The target is an HTH hxlR-type domain-containing protein from Pseudomonadota.

Target sequence: MAATHTGDTGPGAGEDAAYCRQMRLLLDRVGEKWSLLAVLALRGQPRRFNQLRRELSGISPRMLARSLRGLERDGLVSRQVYPTVPPQVDYALTSLGQSLLQPVDALMQWAWAHQPQMDQARSDFDAQQQDADEAPL

Starting binder, a minibinder: PFNPFELPRRDQARVARRALRRLRGRLRGMSRREARREFQRAVREAAEEVEASDDEEDDEALQIAYIRFLLLYLYLFFP

In silico complex, binder last:
């Protein structure tokens, strides 16, 4: 009698490629500083473009527009147009964008809590490399 | 252990504003590791001040300070 492994087969090659592409796109947004900050700035209430520029000190108008377009394309942000003269445009988090705040908050909490350990690990690694690359006096 | 990102959002902003004030001009010339250490110290001290105070602060000023704090945090911790 042979021991039979009857577990679930993993995703096929096509599913793996699609999943990797989806994860890469998400990480591009979370890992892109201005997109992440725009999401965080929209927490709680809508903002106009120039309000976001003011809150995201140092961002160029071109970079903010690019970040907002990407967030809108991914369904994380919506544009709201009010029927005023001239029309007023607000940006807001969608329900999907709101749901992104939880994992972002968790990542920030994790990084804060473990930065001393990571700094120590980096220091230990650098000291080991220093001993290997340069002889101490 | 104290973690400012576990505070209610408004308190995070109150801590952020005070931490930025404590750090004004003090990170110049530091290595990234030294700056992270000073950043964390400033945050802890700011949190003690916020806990001891019920000061009312302007919501817009708090939002601006909070985003500037996050920008500095991301710069120091996620290079």

Every structure and every change in binding described here is a computational prediction, unconfirmed by measurement.

In the E6D+R36K mutant, the binder's predicted hold on the target is weaker. Glu6, in the binder's opening loop, rests on the target's Gln109, which the shorter Asp hardly reaches. On helix 2, Lys36 keeps Arg36's salt bridge to the target's Asp119 but no longer lies against Asp119 and Gln115. Either mutation could be responsible, and the starting design remains the incumbent.

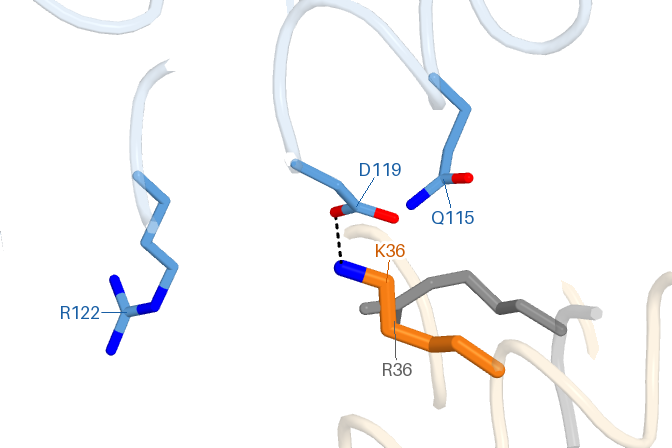
R36K with the target's Gln115, Asp119 and Arg122; in the close-ups the old side chain is gray, the new one orange and the target's residues blue. The close-ups each come from a single predicted structure, whose polar contacts are dashed; the text follows the consensus of the predictions, so the two can differ.

Predicted affinity after R68Y stands far below the incumbent's. Arg68, on helix 3, only grazes the target's Ser57, yet with Tyr there the complex cannot be modelled with confidence. So marginal a contact does not explain the loss.

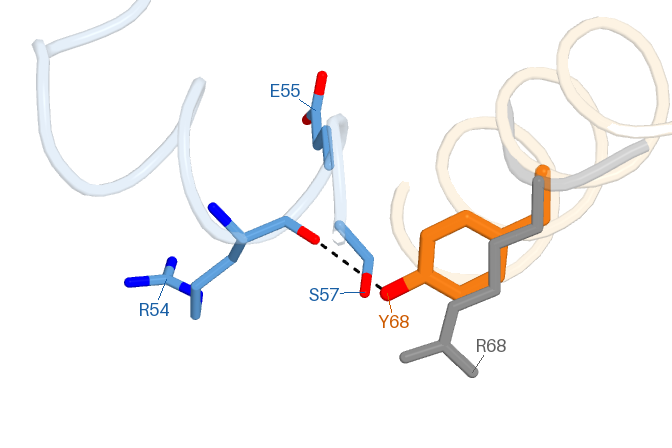
R68Y with the target's Arg54, Glu55 and Ser57.

F5M is predicted to be strongly affinity-reducing. Phe5, in the opening loop, nestles against the target's Met108, Gln109 and Trp112, and its backbone hydrogen-bonds to Gln109. The mutant has no reliable docked model, but a flat, rigid ring plausibly fills this site better than flexible Met.

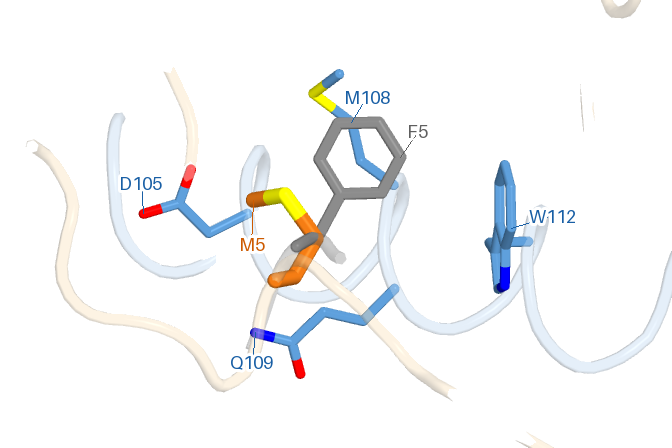
F5M, laid onto the earlier design's pose, with the target's Asp105, Met108, Gln109 and Trp112.

With L74N on the binder, computed affinity decreases relative to the incumbent. Leu74, on helix 3, meets the target's Leu36 and Leu37, whereas Asn finds no steady partner. The binder's Tyr73, Phe77 and Phe78 pick up contacts elsewhere, but these apparently do not make up for putting an amide against a hydrophobic patch.

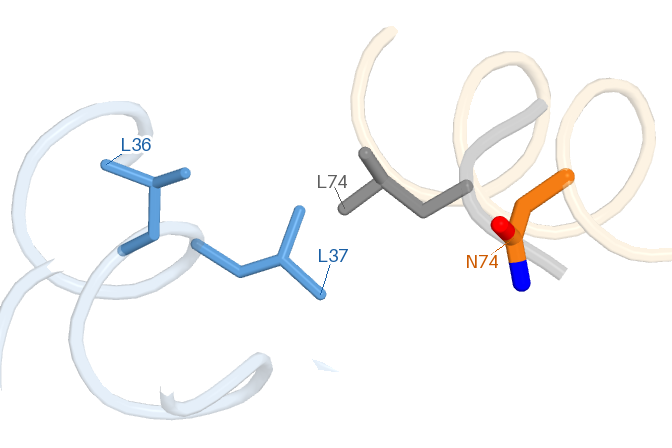
L74N with the target's Leu36 and Leu37.

Next is V43F, which gives a looser predicted binder than the incumbent. Val and Phe at this helix 2 position both lean on the target's Trp112, so the ring gains no new partner, while the binder's Leu71 loses touch with the target's Lys33. The extra bulk may shift how the helices sit.

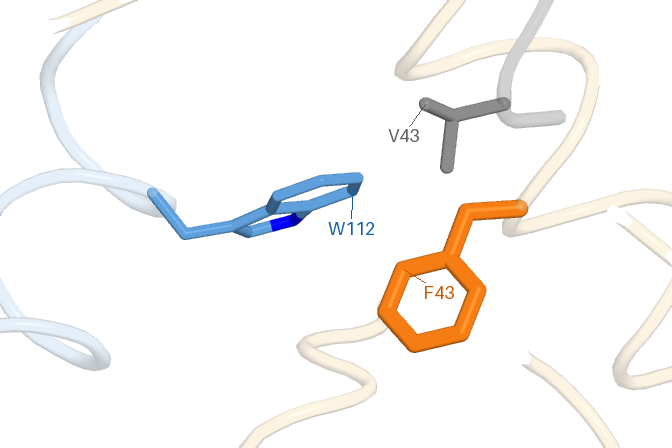
V43F with the target's Trp112.

In the Q40R mutant, the modelled hold on the target is stronger. Gln40, on helix 2, simply lies against the target's Trp112. Arg keeps that contact, hydrogen-bonds to the Trp112 backbone and extends to Pro116, probably because it combines a long aliphatic stem with a hydrogen-bond donor at the tip. The binder's Phe2, Arg33 and Leu74 also gain contacts. This mutant becomes the incumbent.

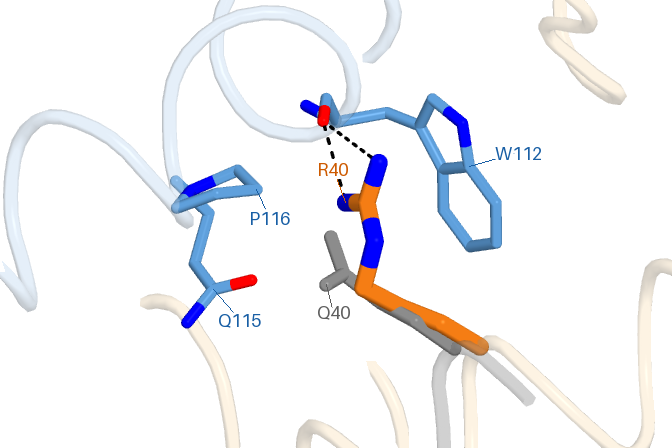
Q40R with the target's Trp112, Gln115 and Pro116.

Computed affinity after R40D falls far below the incumbent's. Asp scarcely reaches the target's Trp112, and both the backbone hydrogen bond and the Pro116 contact vanish. A short carboxylate offers little surface for packing and cannot donate to a backbone carbonyl, which likely accounts for the drop. Arg40 stays.

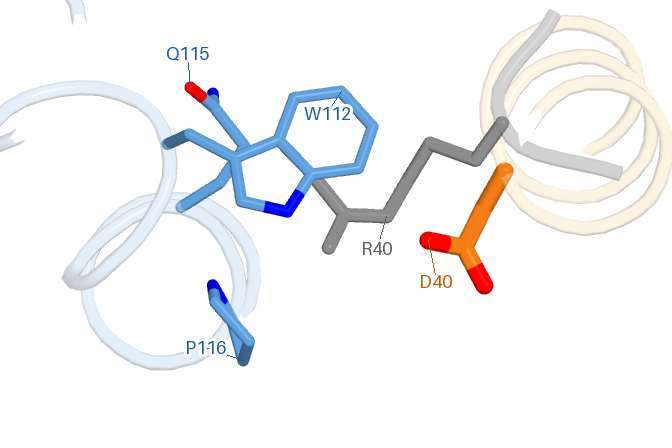
R40D with the target's Trp112, Gln115 and Pro116.

For Q63L, the prediction is a large reduction in affinity. Gln63, on helix 3, hydrogen-bonds to the backbone of the target's Ala41 and lies against Arg47 and Glu55. Leu retains only the Glu55 contact. With no polar tip it cannot make the hydrogen bond, and it is presumably a poor fit between charged neighbours.

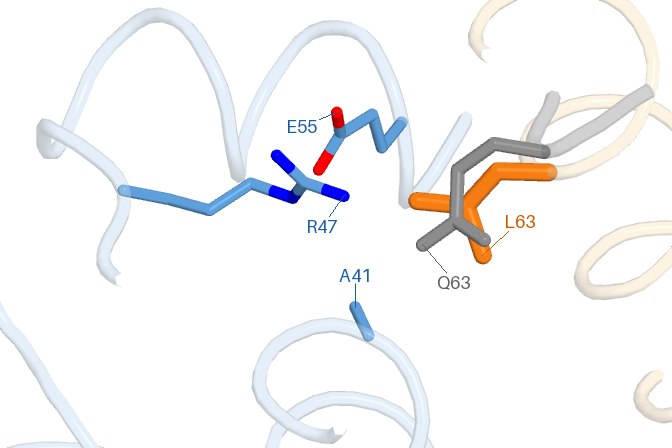
Q63L with the target's Ala41, Arg47 and Glu55.

With Y75D on the binder, predicted affinity increases over the incumbent. Tyr75, on helix 3, merely brushes the target's Lys33, whereas Asp forms a salt bridge with it. Exchanging an underused ring for a complementary charge is the likely gain, even though the binder's Phe2 and Arg33 give up the contacts they had acquired. Asp75 joins Arg40 in the incumbent.

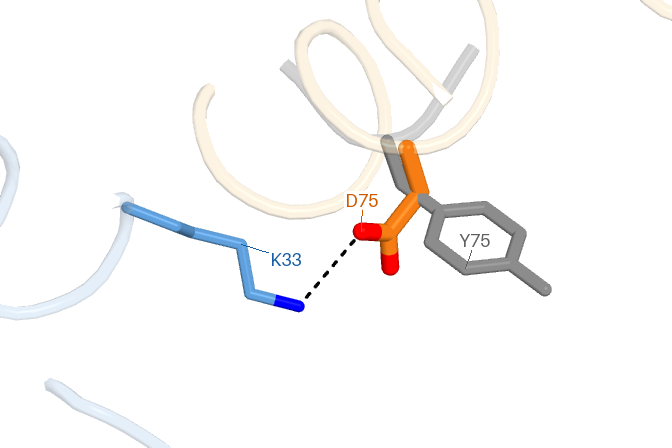
Y75D with the target's Lys33.

The pair Q63N+L71F yields a binder computed to be looser than the incumbent. Asn63, a methylene shorter than Gln, loses the hydrogen bond to the target's Ala41 and hardly reaches Arg47 or Glu55. Phe71, further along helix 3, meets the same target residues as Leu did: Lys33, Trp34 and Leu37. The lost bond is a plausible cause, but the two mutations cannot be separated.

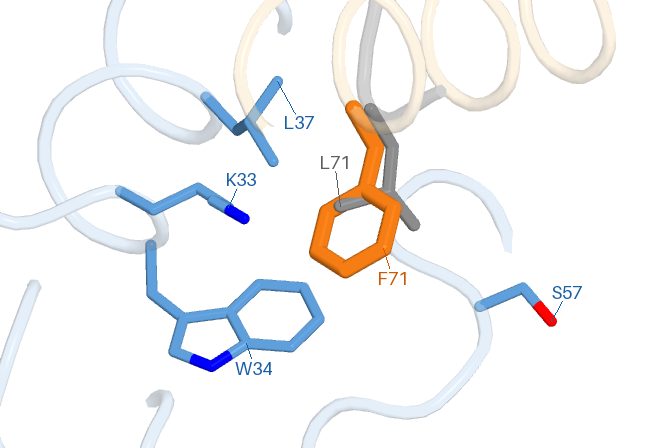
L71F with the target's Lys33, Trp34, Leu37 and Ser57.

In the F5M+L74V mutant, the predicted hold is much weaker. This time Met5 is modelled with all of Phe5's contacts, so any cost there would lie in the quality of the fit. Val74 leaves the target's Leu37 and Met108 for Lys33, and the salt bridge from the binder's Glu60 to the target's Arg54 disappears. F5M already fared badly alone, so Val74's share is unknown.

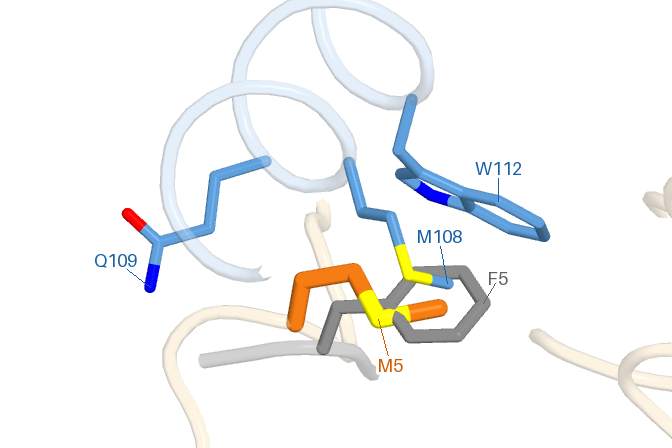
F5M with the target's Met108, Gln109 and Trp112.

Modelled affinity after R9Y stands below the incumbent's. Arg9, on helix 1, lies against the target's Arg43 despite their like charges, and Tyr keeps the contact without the repulsion. That local picture does not explain the decline. Contacts do shift elsewhere, including loss of the hydrogen bond from the binder's Tyr73 to the target's Met108 backbone.

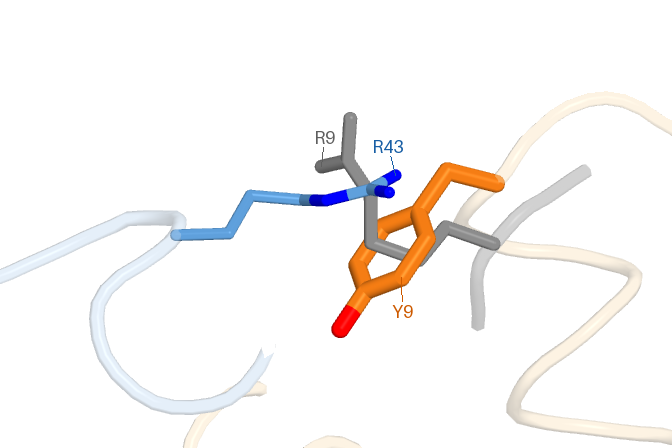
R9Y with the target's Arg43.

R9Y+L71A is predicted to be affinity-enhancing. Tyr9 again rests on the target's Arg43, while Ala71 keeps only Leu37 and lets go of Lys33 and Trp34. Since R9Y alone fared worse, the gain points to L71A. Lost contacts do not explain it, though a small side chain may let helix 3 settle more comfortably. Both mutations enter the incumbent.

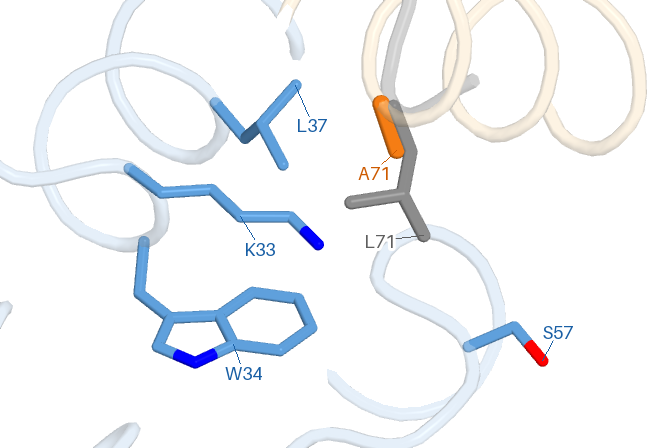
L71A with the target's Lys33, Trp34, Leu37 and Ser57.

With R40F on the binder, expected affinity decreases relative to the incumbent. Phe lies against the target's Trp112 and Gln115 but gives up Pro116 and the hydrogen bond to the Trp112 backbone. Together with the Gln and Asp results, this suggests that the position rewards both reach and a donor, and that packing alone falls short.

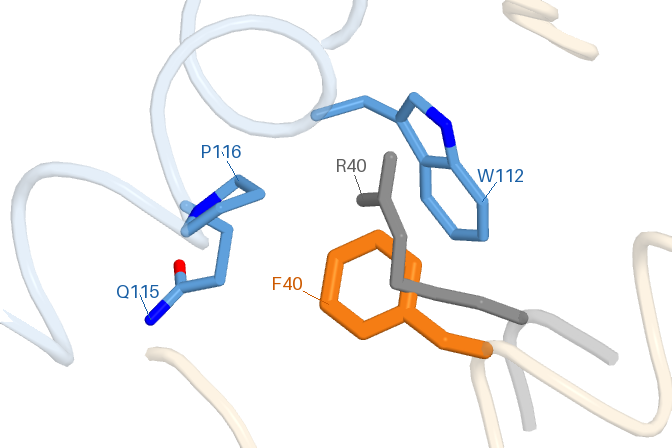
R40F with the target's Trp112, Gln115 and Pro116.

R36L produces a binder predicted to be about as tight as the incumbent. Leu keeps the contact with the target's Gln115 and forfeits the salt bridge to Asp119. The binder's Arg32 takes over that bridge and its Arg40 gains a hydrogen bond to Gln115, which may offset the loss. The incumbent keeps Arg36.

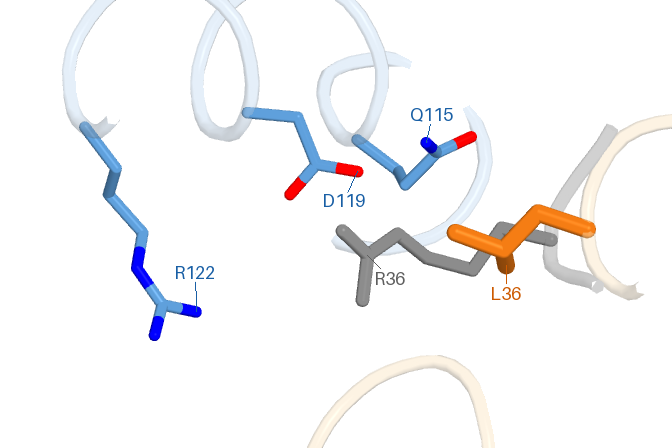
R36L with the target's Gln115, Asp119 and Arg122.

In the F78L mutant, the computed hold is essentially unchanged. Phe78, in the binder's closing loop, touches the target's Leu107 and Ala111, and Leu retains only Ala111. A smaller hydrophobic side chain seems sufficient here, but it brings no advantage, so Phe78 stays.

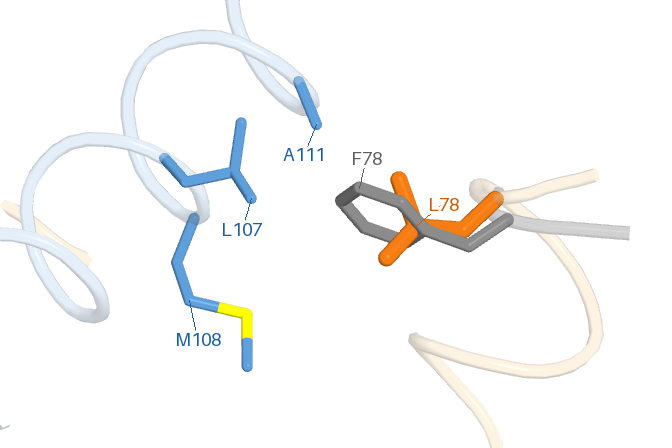
F78L with the target's Leu107, Met108 and Ala111.

Predicted affinity after the reversion Y9R stands about level with the incumbent's. Arg9 again sits against the target's like-charged Arg43, but also forms a salt bridge with Asp105, and the two effects may cancel. With Ala71 present, either residue serves at position 9, which supports crediting the earlier gain to L71A. Tyr9 is retained.

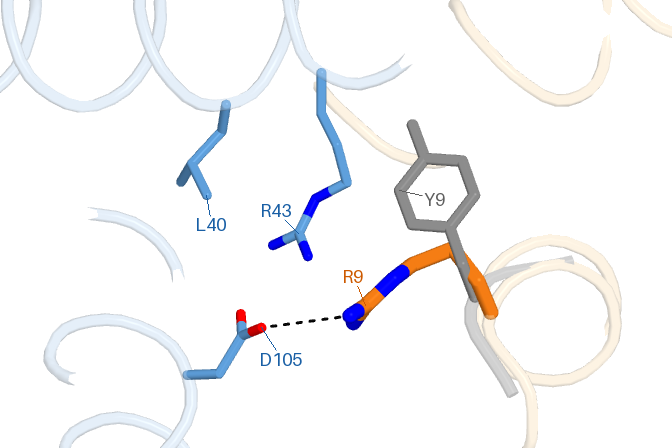
Y9R with the target's Leu40, Arg43 and Asp105.

The best design overall carries R9Y+Q40R+L71A+Y75D. Its interface is modelled with confidence, and it is predicted to bind far better than the starting design.

Final sequence: PFNPFELPYRDQARVARRALRRLRGRLRGMSRREARREFRRAVREAAEEVEASDDEEDDEALQIAYIRFLALYLDLFFP

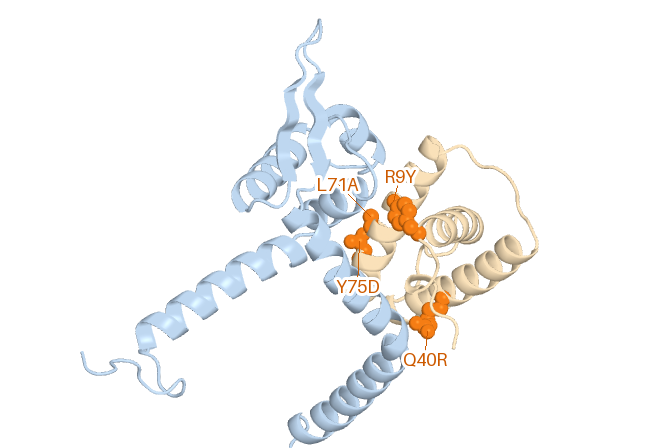
The whole final complex, with the target pale blue, the binder pale orange and the side chains that differ from the start as orange spheres.

The predictions favor a binder that surrounds the target's Trp112 with its opening loop and helix 2. That means Phe rather than Met at binder position 5, a compact Val rather than Phe at 43, and at 40 a long donor such as Arg, which reaches the Trp112 backbone and does better than Gln, Phe or Asp.

Along helix 3, they favor hydrophobic side chains against the target's Leu36, Leu37 and Leu40, supplied by the binder's Ile67, Leu70 and Leu74, with a small Ala at 71. Polar partners flank this patch: Gln at 63 for the backbone of the target's Ala41, and Asp at 75 for its Lys33. The binder's Glu60 also pairs with the target's Arg54, though it is never mutated here.

Binder positions 36 and 78 tolerate Leu, and position 9 takes Arg or Tyr once Ala71 is in place. The changes to avoid, on these predictions, are shortening Arg40 to an acid, removing the amide from Gln63, making Leu74 polar, and replacing Arg68 with Tyr, a large penalty that the contacts leave unexplained.